An arginine set among other arginines on a strand marks this site, next to a patch of oily side chains. The target was a GIY-YIG nuclease family protein from Phenylobacterium, possibly a single domain of it, and the binder was a nanobody. All structures and binding effects here came from calculation, not experiment.

Target: MQDFIELLGASGAAYRFRRRLTGTPHLPAAGNYVLVQETASGFKVLTVGASLDLSTLRPPSAARTGRRQSHLFTRLNIARAARTAEHEDLAANYQAARLVTDDA

Starting nanobody: QVQLQESGGGLVQPGGSLRLSCAASGSSISDKDAGWYRQAPGKQREPVAISLVGGTTTYAEPVKGRFTISRDNAQNKVYLQMNSLKPEDTAVYYCWLQDEKTGDLSWGQGTQVTVSS

Numbering runs sequentially along each chain, without an antibody scheme, and every change was made in the binder. The starting design, the initial lead, covered target L27, L76 and I78 with framework and CDR residues, while its CDR3 reached target F4, R16 and R18.

## Variant 1: I50T+L105I

I50T+L105I gave a large predicted loss. Binder I50 in CDR2 had rested on target L76 and I78, and L105 in CDR3 on target L27. The variant could not be placed reliably. A smaller, polar threonine or a differently branched isoleucine may have spoiled the oily fit.

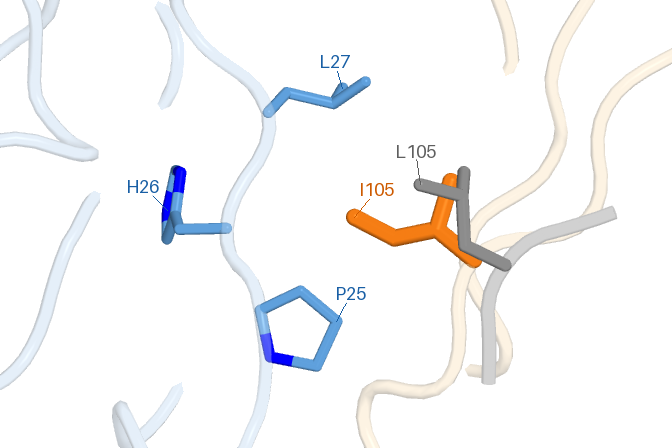
L105I beside target P25, H26 and L27, with the old side chain gray, the new one orange and target residues blue. In every panel, a dashed line is a polar contact in that particular model; the text counts only contacts that most of the models share.

## Variant 2: E100Y+K101W

E100Y+K101W was strongly disfavored by the calculation. In CDR3, E100 had touched target F4 and formed a salt bridge with R16, while K101 grazed D3 and F4. No dependable binding position emerged; perhaps the neighboring aromatics were too bulky together.

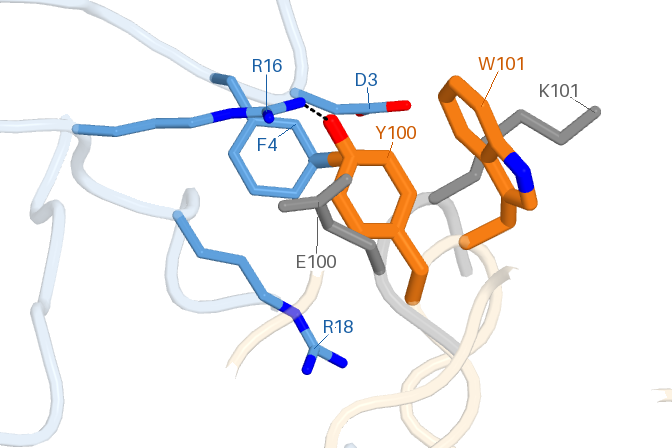
E100Y+K101W with target D3, F4, R16 and R18.

## Variant 3: I50F

With I50F, the modelled interface improved. Phenylalanine kept the contacts with target L76 and I78 and also reached L27 and A29, suggesting that its broad nonpolar ring filled space isoleucine had left open. This became the current lead.

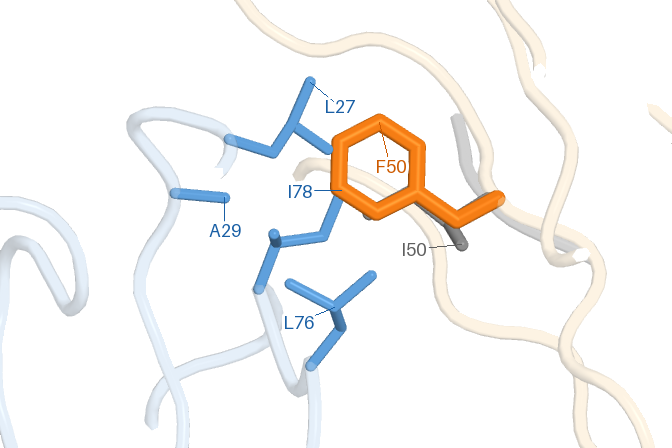
I50F among target L27, A29, L76 and I78.

## Variant 4: F50G

F50G was predicted to weaken binding greatly. Glycine removed the side chain spanning target L27, A29, L76 and I78, and the binder's placement became uncertain. A cavity or a floppier backbone could explain this.

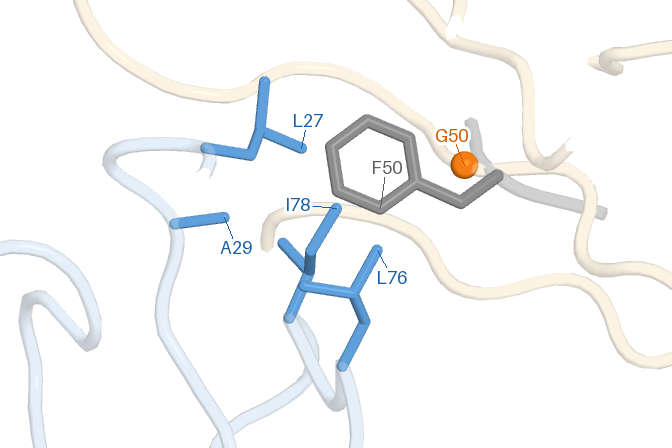
F50G among target L27, A29, L76 and I78.

## Variant 5: L52R

L52R brought a steep predicted loss. Binder L52 in CDR2 had lain against target L76. No reliable complex was obtained with arginine, whose positive charge plausibly suited neither that leucine nor the adjacent target R75.

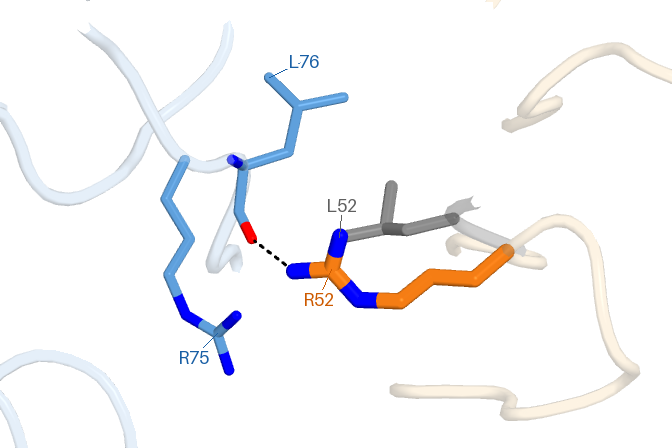
L52R near target R75 and L76.

## Variant 6: F50Y+T58W

The calculation heavily disfavored F50Y+T58W, leaving no trustworthy arrangement. Binder T58 in CDR2 had touched target N77 and I78 and hydrogen-bonded to the I78 backbone. Tryptophan may have crowded that loop, or tyrosine's hydroxyl may have fitted poorly in the oily space F50 had occupied.

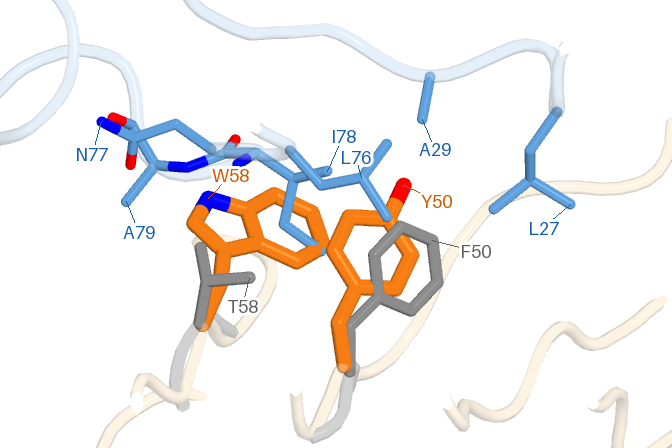
F50Y+T58W laid onto the earlier design's pose, with target L27, A29, L76, N77, I78 and A79.

## Variant 7: D31N+G103Q

D31N+G103Q produced a predicted gain. In CDR3, G103 had only brushed target L21, T24 and P25; glutamine lay against R18 and L21 and hydrogen-bonded to the R19 backbone, although binder F50 lost touch with L27. Position 31 in CDR1 made no consistent contact before or after, so glutamine seemed the likelier cause, but neither change was tested alone. Both entered the current lead.

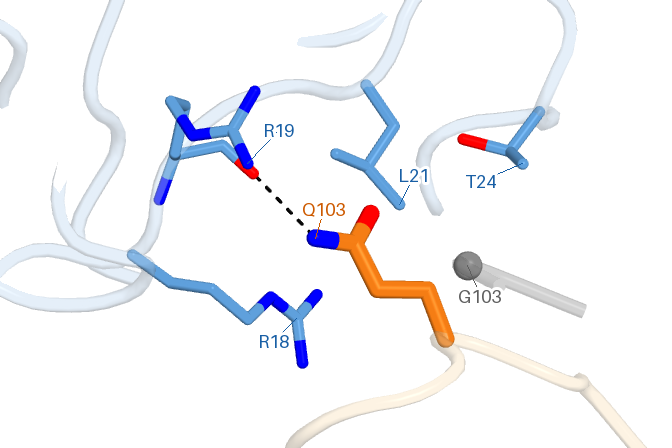
G103Q beside target R18, R19, L21 and T24.

## Variant 8: F50W+W96R

Under F50W+W96R, the modelled interface deteriorated sharply. Binder F50 had covered target A29, L76 and I78, and W96 in CDR3 had covered L27 and L76. The variant found no convincing placement, possibly because of an oversized ring, a charge buried among leucines, or both.

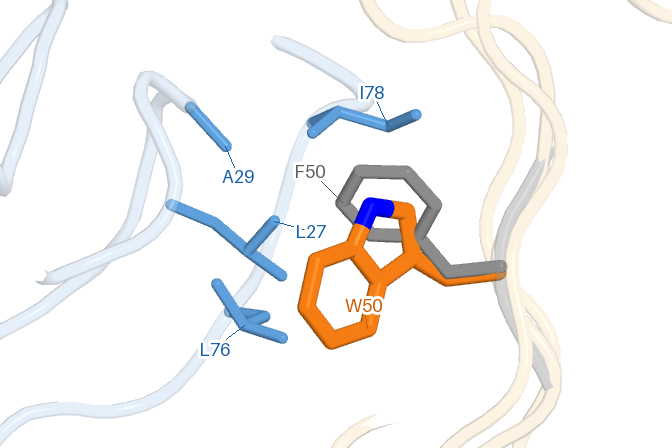
F50W laid onto the earlier design's pose, with target L27, A29, L76 and I78.

## Variant 9: F50Y+Q98N

A large predicted loss followed F50Y+Q98N. The binder sat differently: Y50 kept only target I78, losing A29 and L76, while N98 in CDR3 touched L76 instead of hydrogen-bonding to R18 as Q98 had. The shorter amide may have lacked reach. Tyrosine had now appeared in both this setback and variant 6, though never alone.

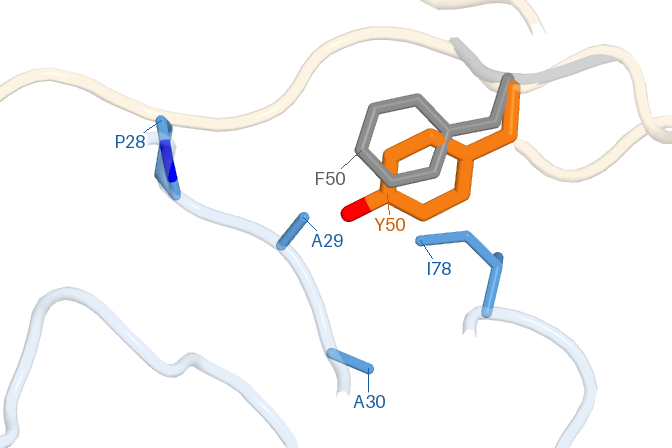
F50Y with the old binder laid onto the new pose, near target P28, A29, A30 and I78.

## Variant 10: F50I+Q103H

F50I+Q103H was predicted to weaken binding substantially. Histidine preserved glutamine's contacts with target R18, L21 and the R19 backbone, whereas isoleucine kept L76 and I78 but gave up A29. Together with variant 3, this pointed toward the missing phenylalanine, without clearing histidine.

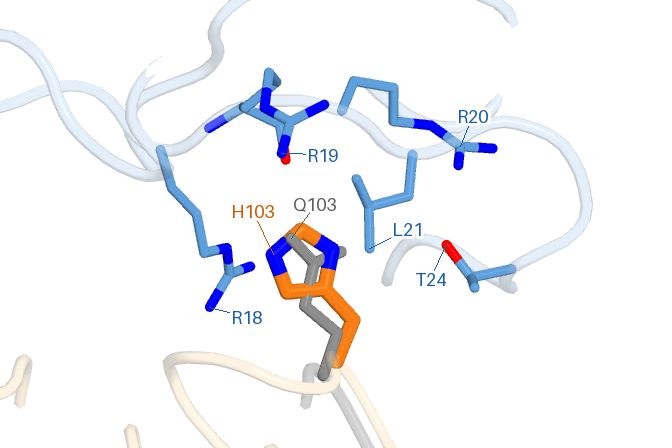
Q103H beside target R18, R19, R20, L21 and T24.

## Variant 11: G54D+W96V

G54D+W96V was favored by the calculation. Binder G54 in CDR2 had made no lasting contact; aspartate touched target R16 and formed a salt bridge with R75, complementing this positive surface. V96 kept target L27 but released L76, which binder D33 now touched. Binder Q98 also settled against R18 and hydrogen-bonded to the P25 backbone. The new charge, the reduced bulk or both may have helped, and both joined the current lead.

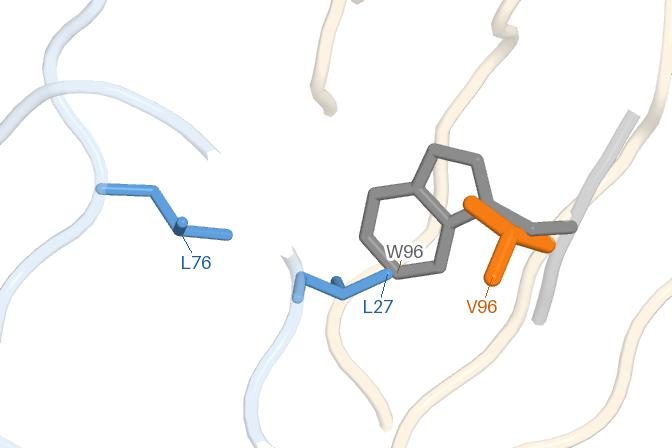
W96V beside target L27 and L76.

## Variant 12: E100W+K101H

E100W+K101H left predicted binding essentially unchanged. Tryptophan lay against target F4, R16 and R18 but gave up glutamate's salt bridge to R16, while histidine added a hydrogen bond to D3. Elsewhere, binder Q98 gained target L27 and binder D54 lost R16. These trades apparently balanced, so the missing salt bridge alone seemed unlikely to explain variant 2. The current lead stayed.

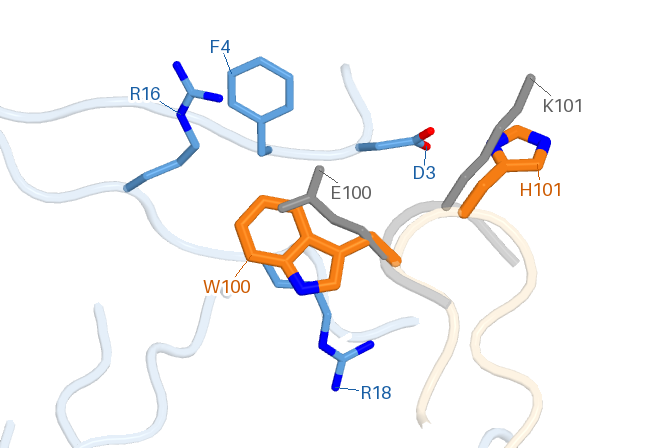
E100W+K101H with target D3, F4, R16 and R18.

## Variant 13: T58V

The modelled interface deteriorated badly with T58V. Valine still touched target I78, but the N77 contact and the hydrogen bonds to the I78 and A79 backbone disappeared. Binder D33 and L52 lost target L76, and D54 switched its salt bridge from R75 to R16. Valine resembles threonine with a methyl replacing the hydroxyl, so that hydroxyl probably anchored CDR2.

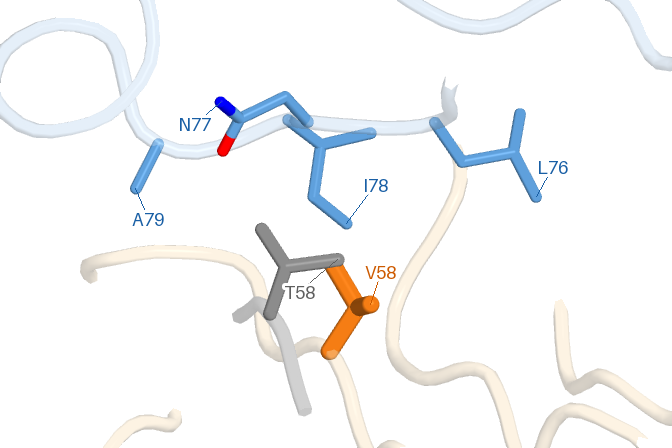
T58V along target L76, N77, I78 and A79.

## Variant 14: V53Y+D54Y

For V53Y+D54Y, the predicted loss was large. In CDR2, V53 had skimmed target R16, and Y53 reached F4. Y54 still touched R16 but could not keep the R75 salt bridge, and binder T58 lost its bond to the A79 backbone. New contacts with target L27 and A79 apparently did not compensate.

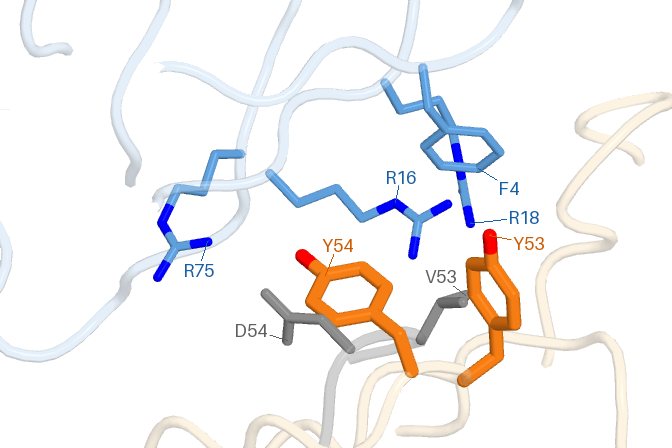
V53Y+D54Y with target F4, R16, R18 and R75.

## Variant 15: Y59D+K101E

Y59D+K101E made no appreciable difference to predicted binding. Position 59 in CDR2 only grazed target I78 and A79 either way. E101 touched target D3 as lysine had, now bringing like charges together, perhaps tolerably because water could screen them. Neither change was kept.

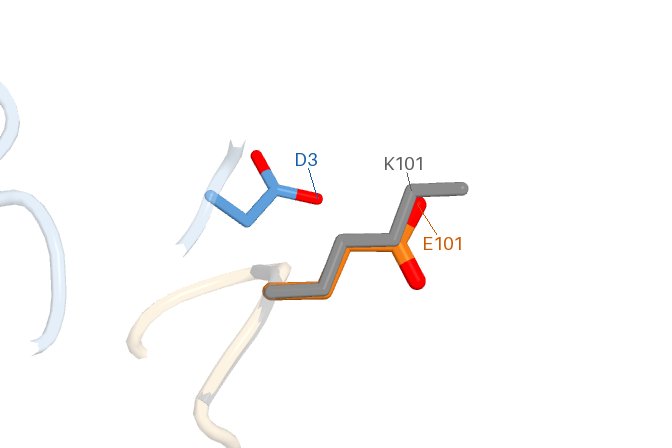
K101E beside target D3.

## Variant 16: L52A+Q103A

L52A+Q103A was disfavored by the calculation. A52 no longer reached target L76. A103 kept T24 but lost L21 and the hydrogen bonds to R18 and the R19 backbone. The salt bridge from binder D54 to target R75 also vanished. Either shortened side chain could have been responsible.

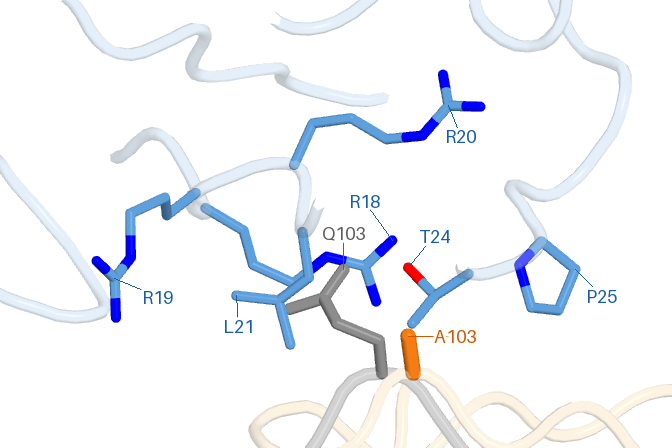
Q103A with target R18, R19, R20, L21, T24 and P25.

## The final design

Variant 11 was the best overall, carrying D31N+I50F+G54D+W96V+G103Q. Its interface was modelled confidently, with a large predicted gain over the start.

Final nanobody: QVQLQESGGGLVQPGGSLRLSCAASGSSISNKDAGWYRQAPGKQREPVAFSLVDGTTTYAEPVKGRFTISRDNAQNKVYLQMNSLKPEDTAVYYCVLQDEKTQDLSWGQGTQVTVSS

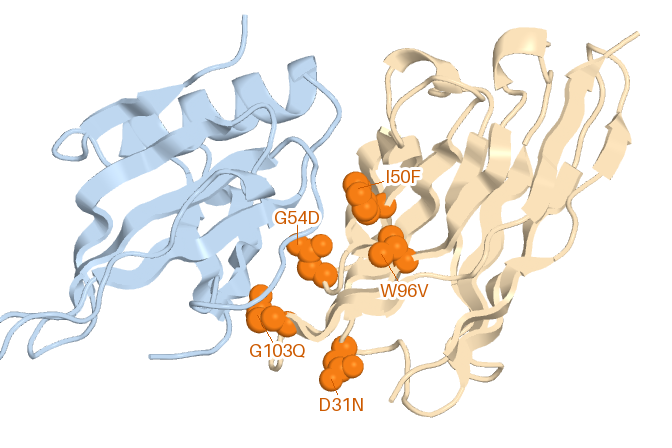
The final complex, with the target pale blue, the binder pale orange and side chains differing from the start as orange spheres.

## What this target wants

The predictions favored nonpolar cover for the oily patch: binder F50 over target A29, L76 and I78, L52 on L76, and V96, L105, Y37 and W107 around L27. Beside it, they favored a small hydroxyl side chain, binder T58, against the backbone of target I78 and A79.

The target's arginines were met by acids and amides: binder D54 paired with R75, D33 with R18 and E100 with R16, while Q98 and Q103 hydrogen-bonded to R18 and nearby backbone. Binder positions 59, 100 and 101 tolerated some substitutions.

The clearest things to avoid, in these predictions, were shrinking F50, putting arginine at 52 and removing the hydroxyl at 58. Tyrosine or tryptophan at 50, arginine at 96 and aromatics at 53, 54 or 58 were also disfavored, though only in combination with other changes.